How does a small antibody domain grip a surface crowded with charged and polar groups? Such groups are comfortable in water, and a binder that buries them must replace the hydrogen bonds they give up. The site here is a mix of strands and loops on a Type I restriction enzyme R protein N-terminal domain-containing protein from Cyanophyceae, and the binder is a nanobody.

Target sequence: MSRPRIIQPGQSYTFSKYFDLPFSPEDILAELGCGYERERLQLPRTESLDKQTQQLQQLIERNLRRVKLLSEDARKQAIIAPILLEVCEIAQTQLNIEYAINVSDQLKGNLDYYIDKGKGLLVIEAKQADLSRGFTQLAVELIALSEWINLDKSVLYGAVTTGEDWRFARYNRQEKQITEDLKLYRVPEELPELIEILVGILSN

Starting nanobody: EVQLVESGGGLVQPGRSLTLSCAASGFTSSISVMGWYRQAPGKQRELVAAIIGERINYADSVKGRFTISRDNAKNSIYLQMNSLRPEDTALYYCAARLRGEEDYYWGQGTQVTVSS

Computed backbone of the complex, before any changes:
């Protein structure tokens, strides 16, 4: 049965607007021609990086003691950016911050963080709270990025995060299928595993 | 053991029809995706049609001409190919992906050749 449209033709939508829509990810993504599922993912990962992450873990714990995490920007500066900069150091690549894309009036805006290395690609969306609504925004960003770049890869990854909690997405471009991972990764407790996954995604 | 067995390929004239079938067996968990891929000589393997849960996805090049269907009782899928063109000539593979997995299982393929 069809229902009234969520995404109105002729209206402009930035990625952050999708966060505010009071509809399920499944319903919103269906209007963008994409499927949605929740499933336990077998994410890429590298071999152990425990030694390489010890200093980062100490830095994150120090930042958590000294920064009031009252905004998305506070979380970006104190937790998320330090993590992503270390990931880029290990993976020998560069971090794009506030990367602008414009596919259409309904698929446009800035990606908080975007990393592209060879066949690996990763989008990180930072949120103060509400990873469920944040996931919808991340999914739309992956769909838009898939249209924006000329890629010869079939799978894109991303994560929505508060800094302390990380949830992964996988977008299969041929299936047009977004998968939300059932597992939530916690920082600092699971930082080594998180880094192994982020580097693994970028290492192919 | 996981098996995907295709049948129904052959040589046909342009404008004619073929039906491909694929029987799946040996899967120990839910199949999330079943579908058809094809590979023409010198080209990359590409999606033709897939059933993903309750959703069906078609490549733009086959929309309106090809129809995928599923028989859950026989754990089988079918591809009805109408209005065949020479550019549809390819080795057609049945493919399946289990829930939560990233990699596909593949059949051995069935050849479809469209020529005068």

All structures and binding effects here are computed predictions; none was measured in a laboratory. Residues are numbered sequentially along each chain, not by an antibody scheme. Each mutant is built on and compared with the template, the best design so far.

## Val33 to Lys

What happens on mutating Val33 to Lys in CDR1, the nanobody's first binding loop?

Prediction: Computed binding goes down sharply. Valine rests against target Glu175, and with lysine no reliable binding pose emerges. Opposite charges attract, but the long side chain probably lacks room here.

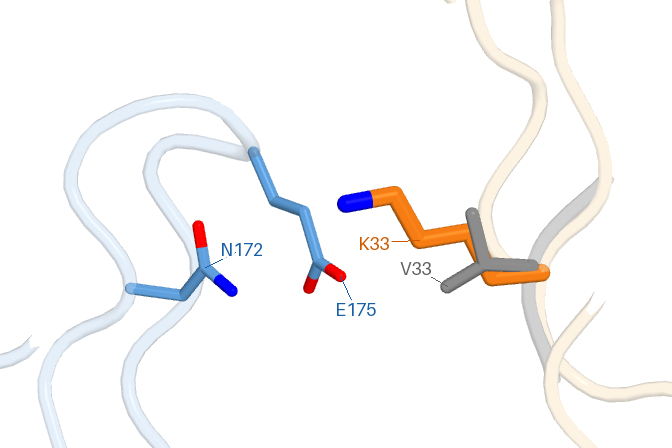
Val33 to Lys on the template's pose, with the old side chain gray, the new one orange, and target Asn172 and Glu175 blue. Throughout, dashed lines are the polar contacts of just the one model drawn; the text follows the consensus of the predictions, so the two can differ.

## Glu102 to Asp

Does shortening Glu102 to Asp in CDR3 matter?

Prediction: The mutant ranks about the same, and the template stays. A hydrogen bond to target Tyr157 gives way to contact with target Gln42 and a salt bridge with target Arg170, apparently an even trade.

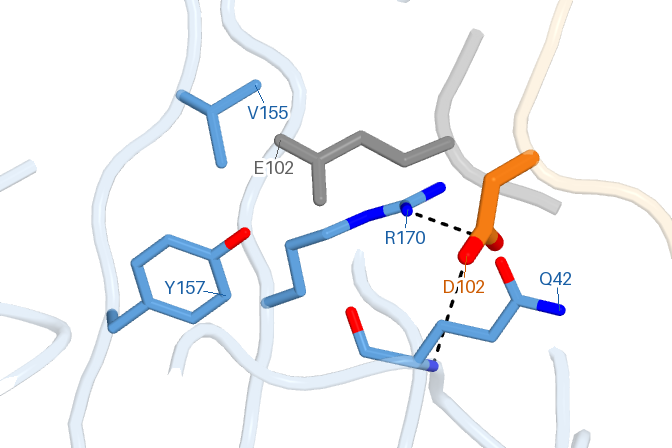
Glu102 to Asp, with target Gln42, Tyr157 and Arg170.

## Ile52 to His

How does Ile52 to His fare in CDR2?

Prediction: It is predicted to be strongly deleterious. Isoleucine lies against target Glu175 and Gln177, whereas the mutant cannot be placed with confidence. A rigid, polar ring may fit poorly against those side chains.

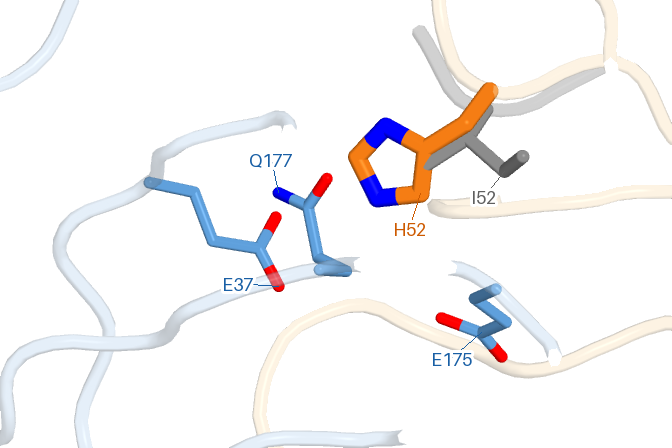
Ile52 to His, with target Glu37, Glu175 and Gln177.

## Positions 55, 97 and 102

What if Arg55 to Gln in CDR2 joins Arg97 to Glu and Glu102 to Tyr in CDR3?

Prediction: Predicted affinity is far lower. In the template, Arg55 touches target Gly35 and hydrogen-bonds to target Gln177 and the backbone of Glu175 and Lys176. Arg97 forms a salt bridge with target Glu175, though it lies near the like-charged target Arg170, and Glu102 bonds to target Tyr157. The mutant has no dependable pose, and no single mutation can be blamed.

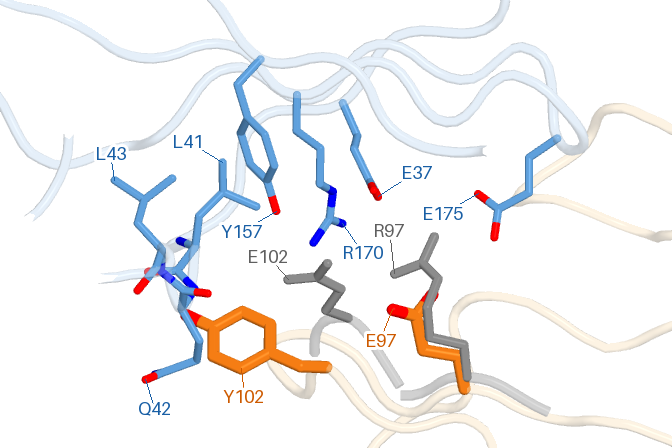
Arg97 to Glu and Glu102 to Tyr on the template's pose, with target Tyr157, Arg170 and Glu175.

## Arg55 to Leu

What does Arg55 to Leu do on its own?

Prediction: The mutant ranks far worse, with no convincing pose. Leucine's side chain cannot donate hydrogen bonds, so losing arginine's links to the target backbone and Gln177 is a likely cause.

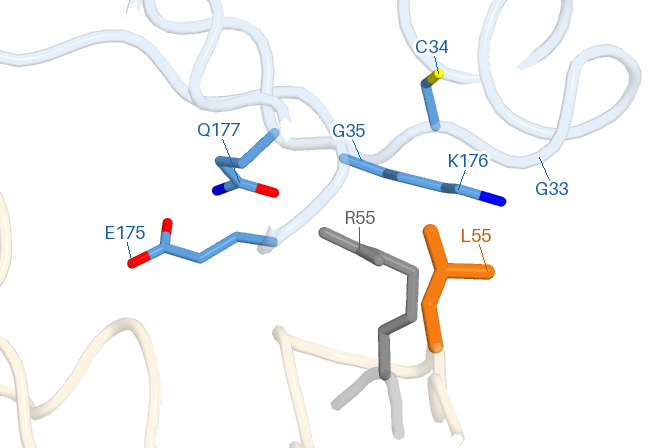
Arg55 to Leu, with target Gly35, Glu175, Lys176 and Gln177.

## Ser32 to Asn

How does the interface respond to Ser32 to Asn in CDR1?

Prediction: Computed binding goes up, and this mutant becomes the template. Serine only grazes target Glu37, while asparagine hydrogen-bonds to it, probably thanks to its longer reach. Elsewhere, binder Glu102 gains contact with target Val155.

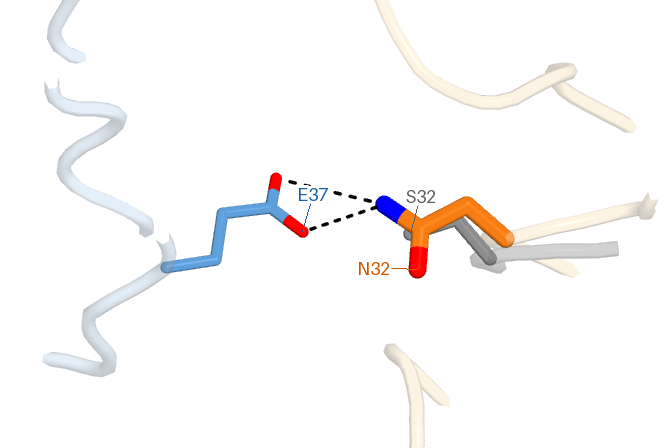
Ser32 to Asn, with target Glu37.

## Positions 55, 99 and 100

What comes of Arg55 to Lys together with Arg99 to Gln and Gly100 to Asp in CDR3?

Prediction: The combination is predicted to be strongly deleterious, and its pose is uncertain. In the template, Arg99 pairs with target Glu37 and touches target Glu39, while Gly100 bonds backbone to backbone with target Gln42. Lysine lacks arginine's broad fan of hydrogen-bond donors, and replacing glycine may strain the loop, but these effects cannot be separated.

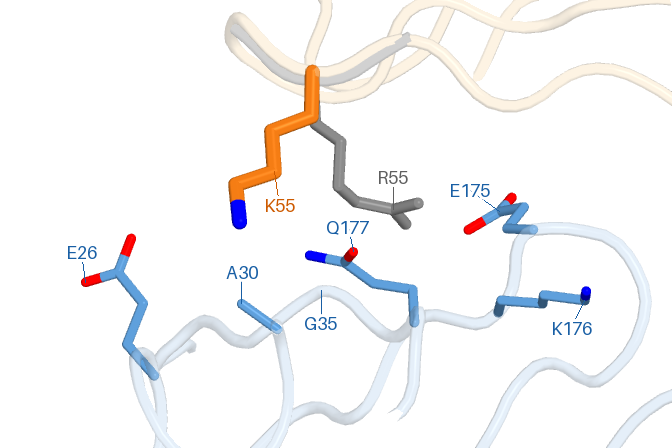
Arg55 to Lys on the template's pose, with target Gly35, Glu175, Lys176 and Gln177.

## Val33 to Ser

What is the effect of Val33 to Ser in CDR1?

Prediction: Predicted affinity is higher, and the mutation is carried forward. Where valine simply touches target Glu175, serine hydrogen-bonds to it, suggesting that a small donor suits this spot. The binder's Gly100 backbone also gains a bond to target Arg170, and its Tyr104 gains one to target Asn172.

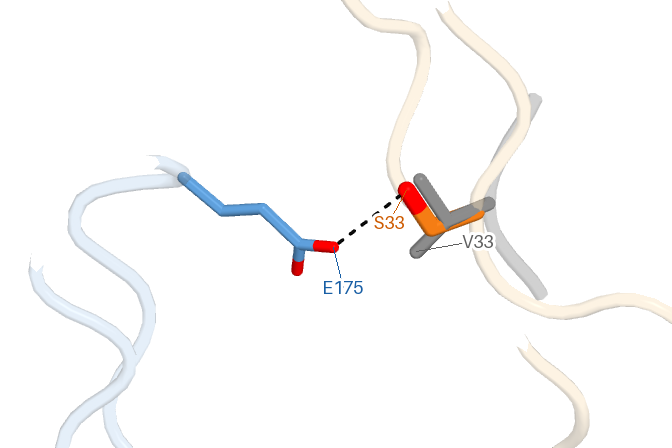
Val33 to Ser, with target Glu175.

## Asn57 to His

Does Asn57 to His in CDR2 make a difference?

Prediction: It is predicted to be neutral and is not kept. Asparagine hydrogen-bonds to the backbone of target Gln174 and Glu175. Histidine keeps the Gln174 bond and leans on target Glu175 and Lys176, which may offset the bond it loses.

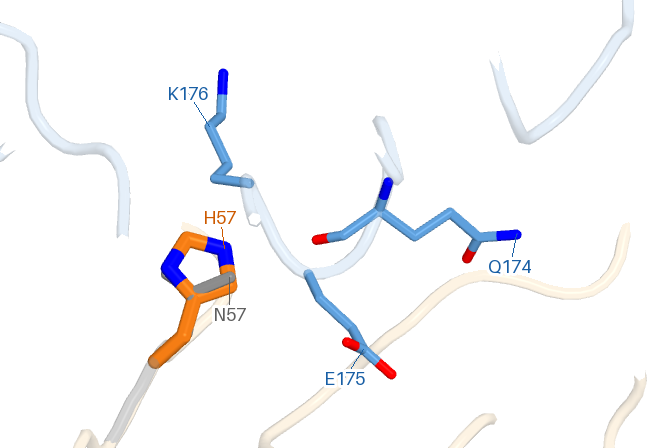
Asn57 to His, with target Gln174, Glu175 and Lys176.

## Ile52 to Lys

What about Ile52 to Lys, which adds a positive charge to CDR2?

Prediction: Computed binding falls steeply. Isoleucine's fit against target Glu175 and Gln177 is replaced by no reliable pose. As with histidine, compact nonpolar packing seems to matter more than a possible polar partnership.

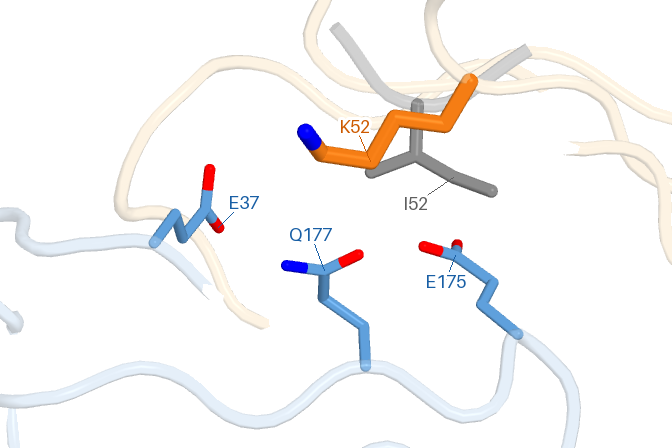
Ile52 to Lys, with target Glu37, Glu175 and Gln177.

## Positions 30, 53 and 104

How do Ser30 to Arg in CDR1, Gly53 to Lys in CDR2 and Tyr104 to Asn in CDR3 fare together?

Prediction: The mutant ranks better, and all three mutations enter the template. Gly53 has no lasting target contact, but Lys53 lies against target Glu37 and forms a salt bridge with it. Position 30 has no steady partner before or after, and Asn104 gives up tyrosine's hydrogen bonds to target Asn172 and Glu175. The salt bridge may contribute, but no mutant isolates it.

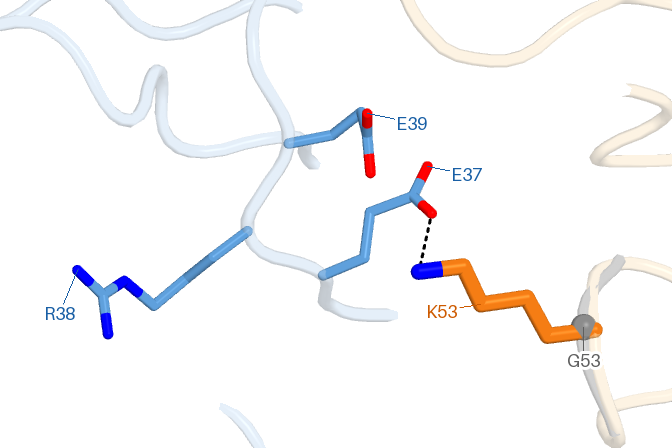
Gly53 to Lys, with target Glu37, Arg38 and Glu39.

## Ser33 to Arg

What follows from Ser33 to Arg in CDR1?

Prediction: Predicted affinity is much lower. Arginine replaces serine's hydrogen bond with salt bridges to target Glu37 and Glu175, but comes close to the positive target Arg170. Binder Asn32 and Lys53 lose their bonds to target Glu37, and binder Tyr37 leaves target Gln174. New links from binder Leu47 to target Gln174 and from binder Glu102 to target Arg170 apparently cannot compensate. Like lysine, arginine seems too large here.

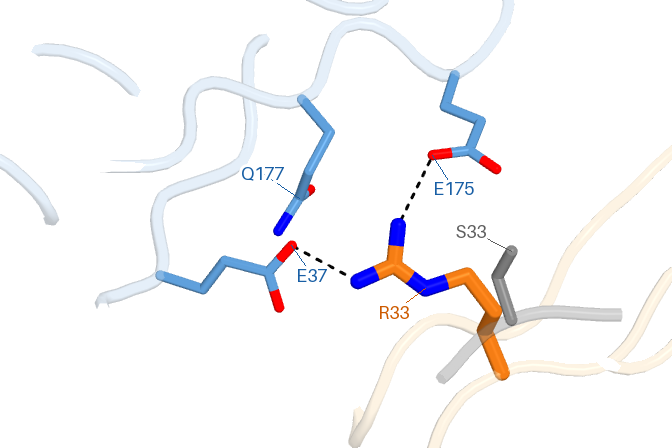
Ser33 to Arg, with target Glu37, Glu175 and Gln177.

## Asn32 to Ile

How does Asn32 to Ile in CDR1 compare?

Prediction: It ranks worse. Isoleucine only brushes target Glu37 and cannot supply asparagine's hydrogen bond, and binder Lys53 loses its salt bridge to the same glutamate. This position appears to need a donor with enough reach.

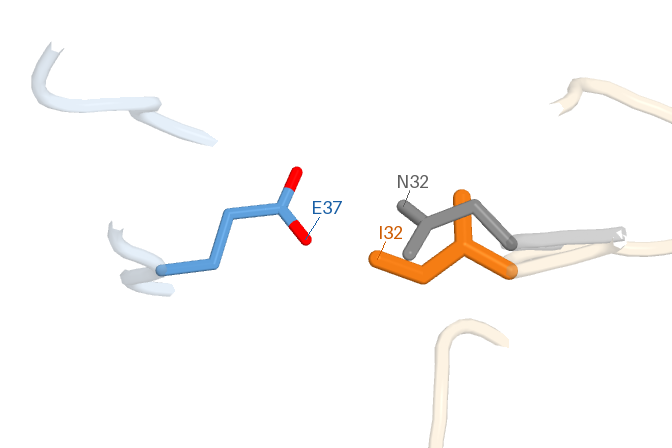
Asn32 to Ile, with target Glu37.

## Thr28 to Val

What does Thr28 to Val do in CDR1?

Prediction: Computed binding is essentially unchanged, and the template stays. Neither residue makes steady contact with the target, which likely explains the tie, although binder Glu102 picks up a hydrogen bond to target Asn204.

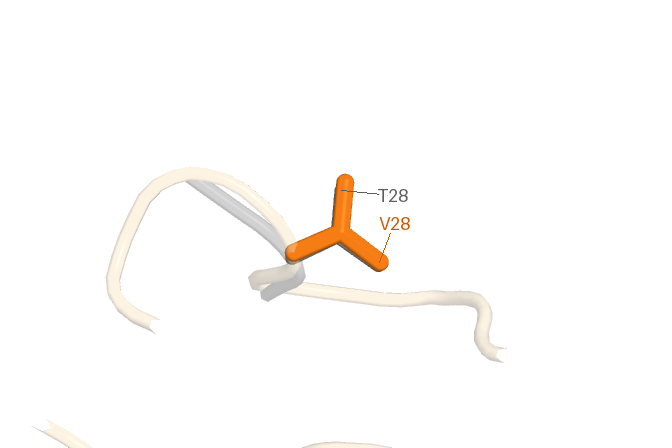
Thr28 to Val, with no target residue near enough to draw.

## Positions 55, 99 and 100 again

What if Arg55 to Trp, Arg99 to Phe and Gly100 to Arg come together?

Prediction: The set is predicted to be strongly deleterious, with no trustworthy pose. It alters Arg55's hydrogen-bonding group, the Arg99 side chain resting on target Glu39, and the glycine whose backbone bonds to target Gln42 and Arg170. Any of these could be responsible.

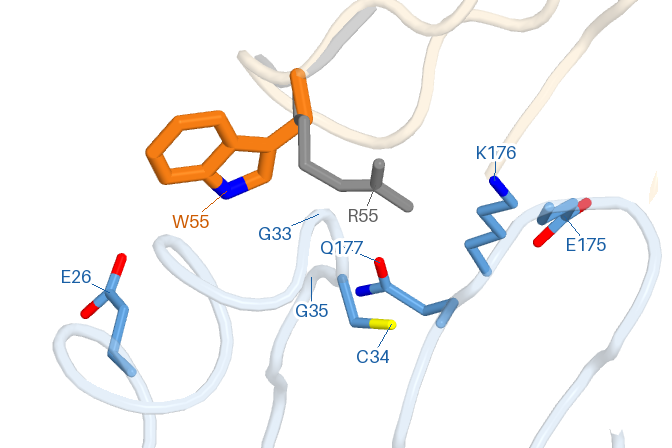
Arg55 to Trp on the template's pose, with target Gly35, Glu175, Lys176 and Gln177.

## Arg55 to Ile

How does Arg55 to Ile fare in CDR2?

Prediction: The mutant ranks far worse. Arginine's hydrogen bonds vanish, and in a shifted pose isoleucine meets target Ala30 and Gly33. Binder Asn32 and Lys53 leave target Glu37 for target Gln177 and Glu26, respectively. Binder Ile52 reaches target Gly35, and binder Asn57 loses its bond to target Gln174. Arg55 thus seems to hold the interface in register.

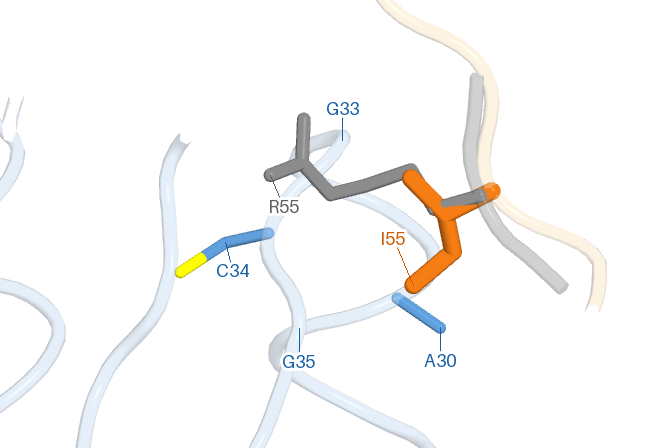
Arg55 to Ile, with the template laid onto the new pose, beside target Ala30, Gly33 and Gly35.

## What this target wants

The best design carries Ser30 to Arg, Ser32 to Asn, Val33 to Ser, Gly53 to Lys and Tyr104 to Asn. It ranks far better than the start, and its interface is predicted with confidence.

Final nanobody: EVQLVESGGGLVQPGRSLTLSCAASGFTSRINSMGWYRQAPGKQRELVAAIIKERINYADSVKGRFTISRDNAKNSIYLQMNSLRPEDTALYYCAARLRGEEDNYWGQGTQVTVSS

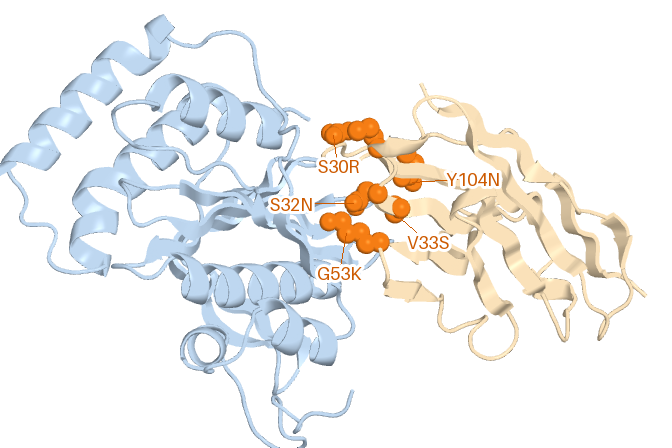
The final complex, with the target pale blue, the binder pale orange and the mutated side chains as orange spheres.

The predictions favor well-fitted donors around target Glu37 and Glu175: binder Asn32 and Lys53 for the former, and Ser33 and Arg97 for the latter, though positions 53 and 97 are never tested alone. They also favor nonpolar Ile52, Arg55 bonded to the target backbone, and asparagine or histidine at 57. In CDR3, Gly100 offers backbone hydrogen bonds, and position 102 accepts either acid.

They disfavor replacing Arg55, a nonpolar residue at 32, histidine or lysine at 52, and long positive side chains at 33. On this surface, a complementary charge seems to help only where the side chain also fits.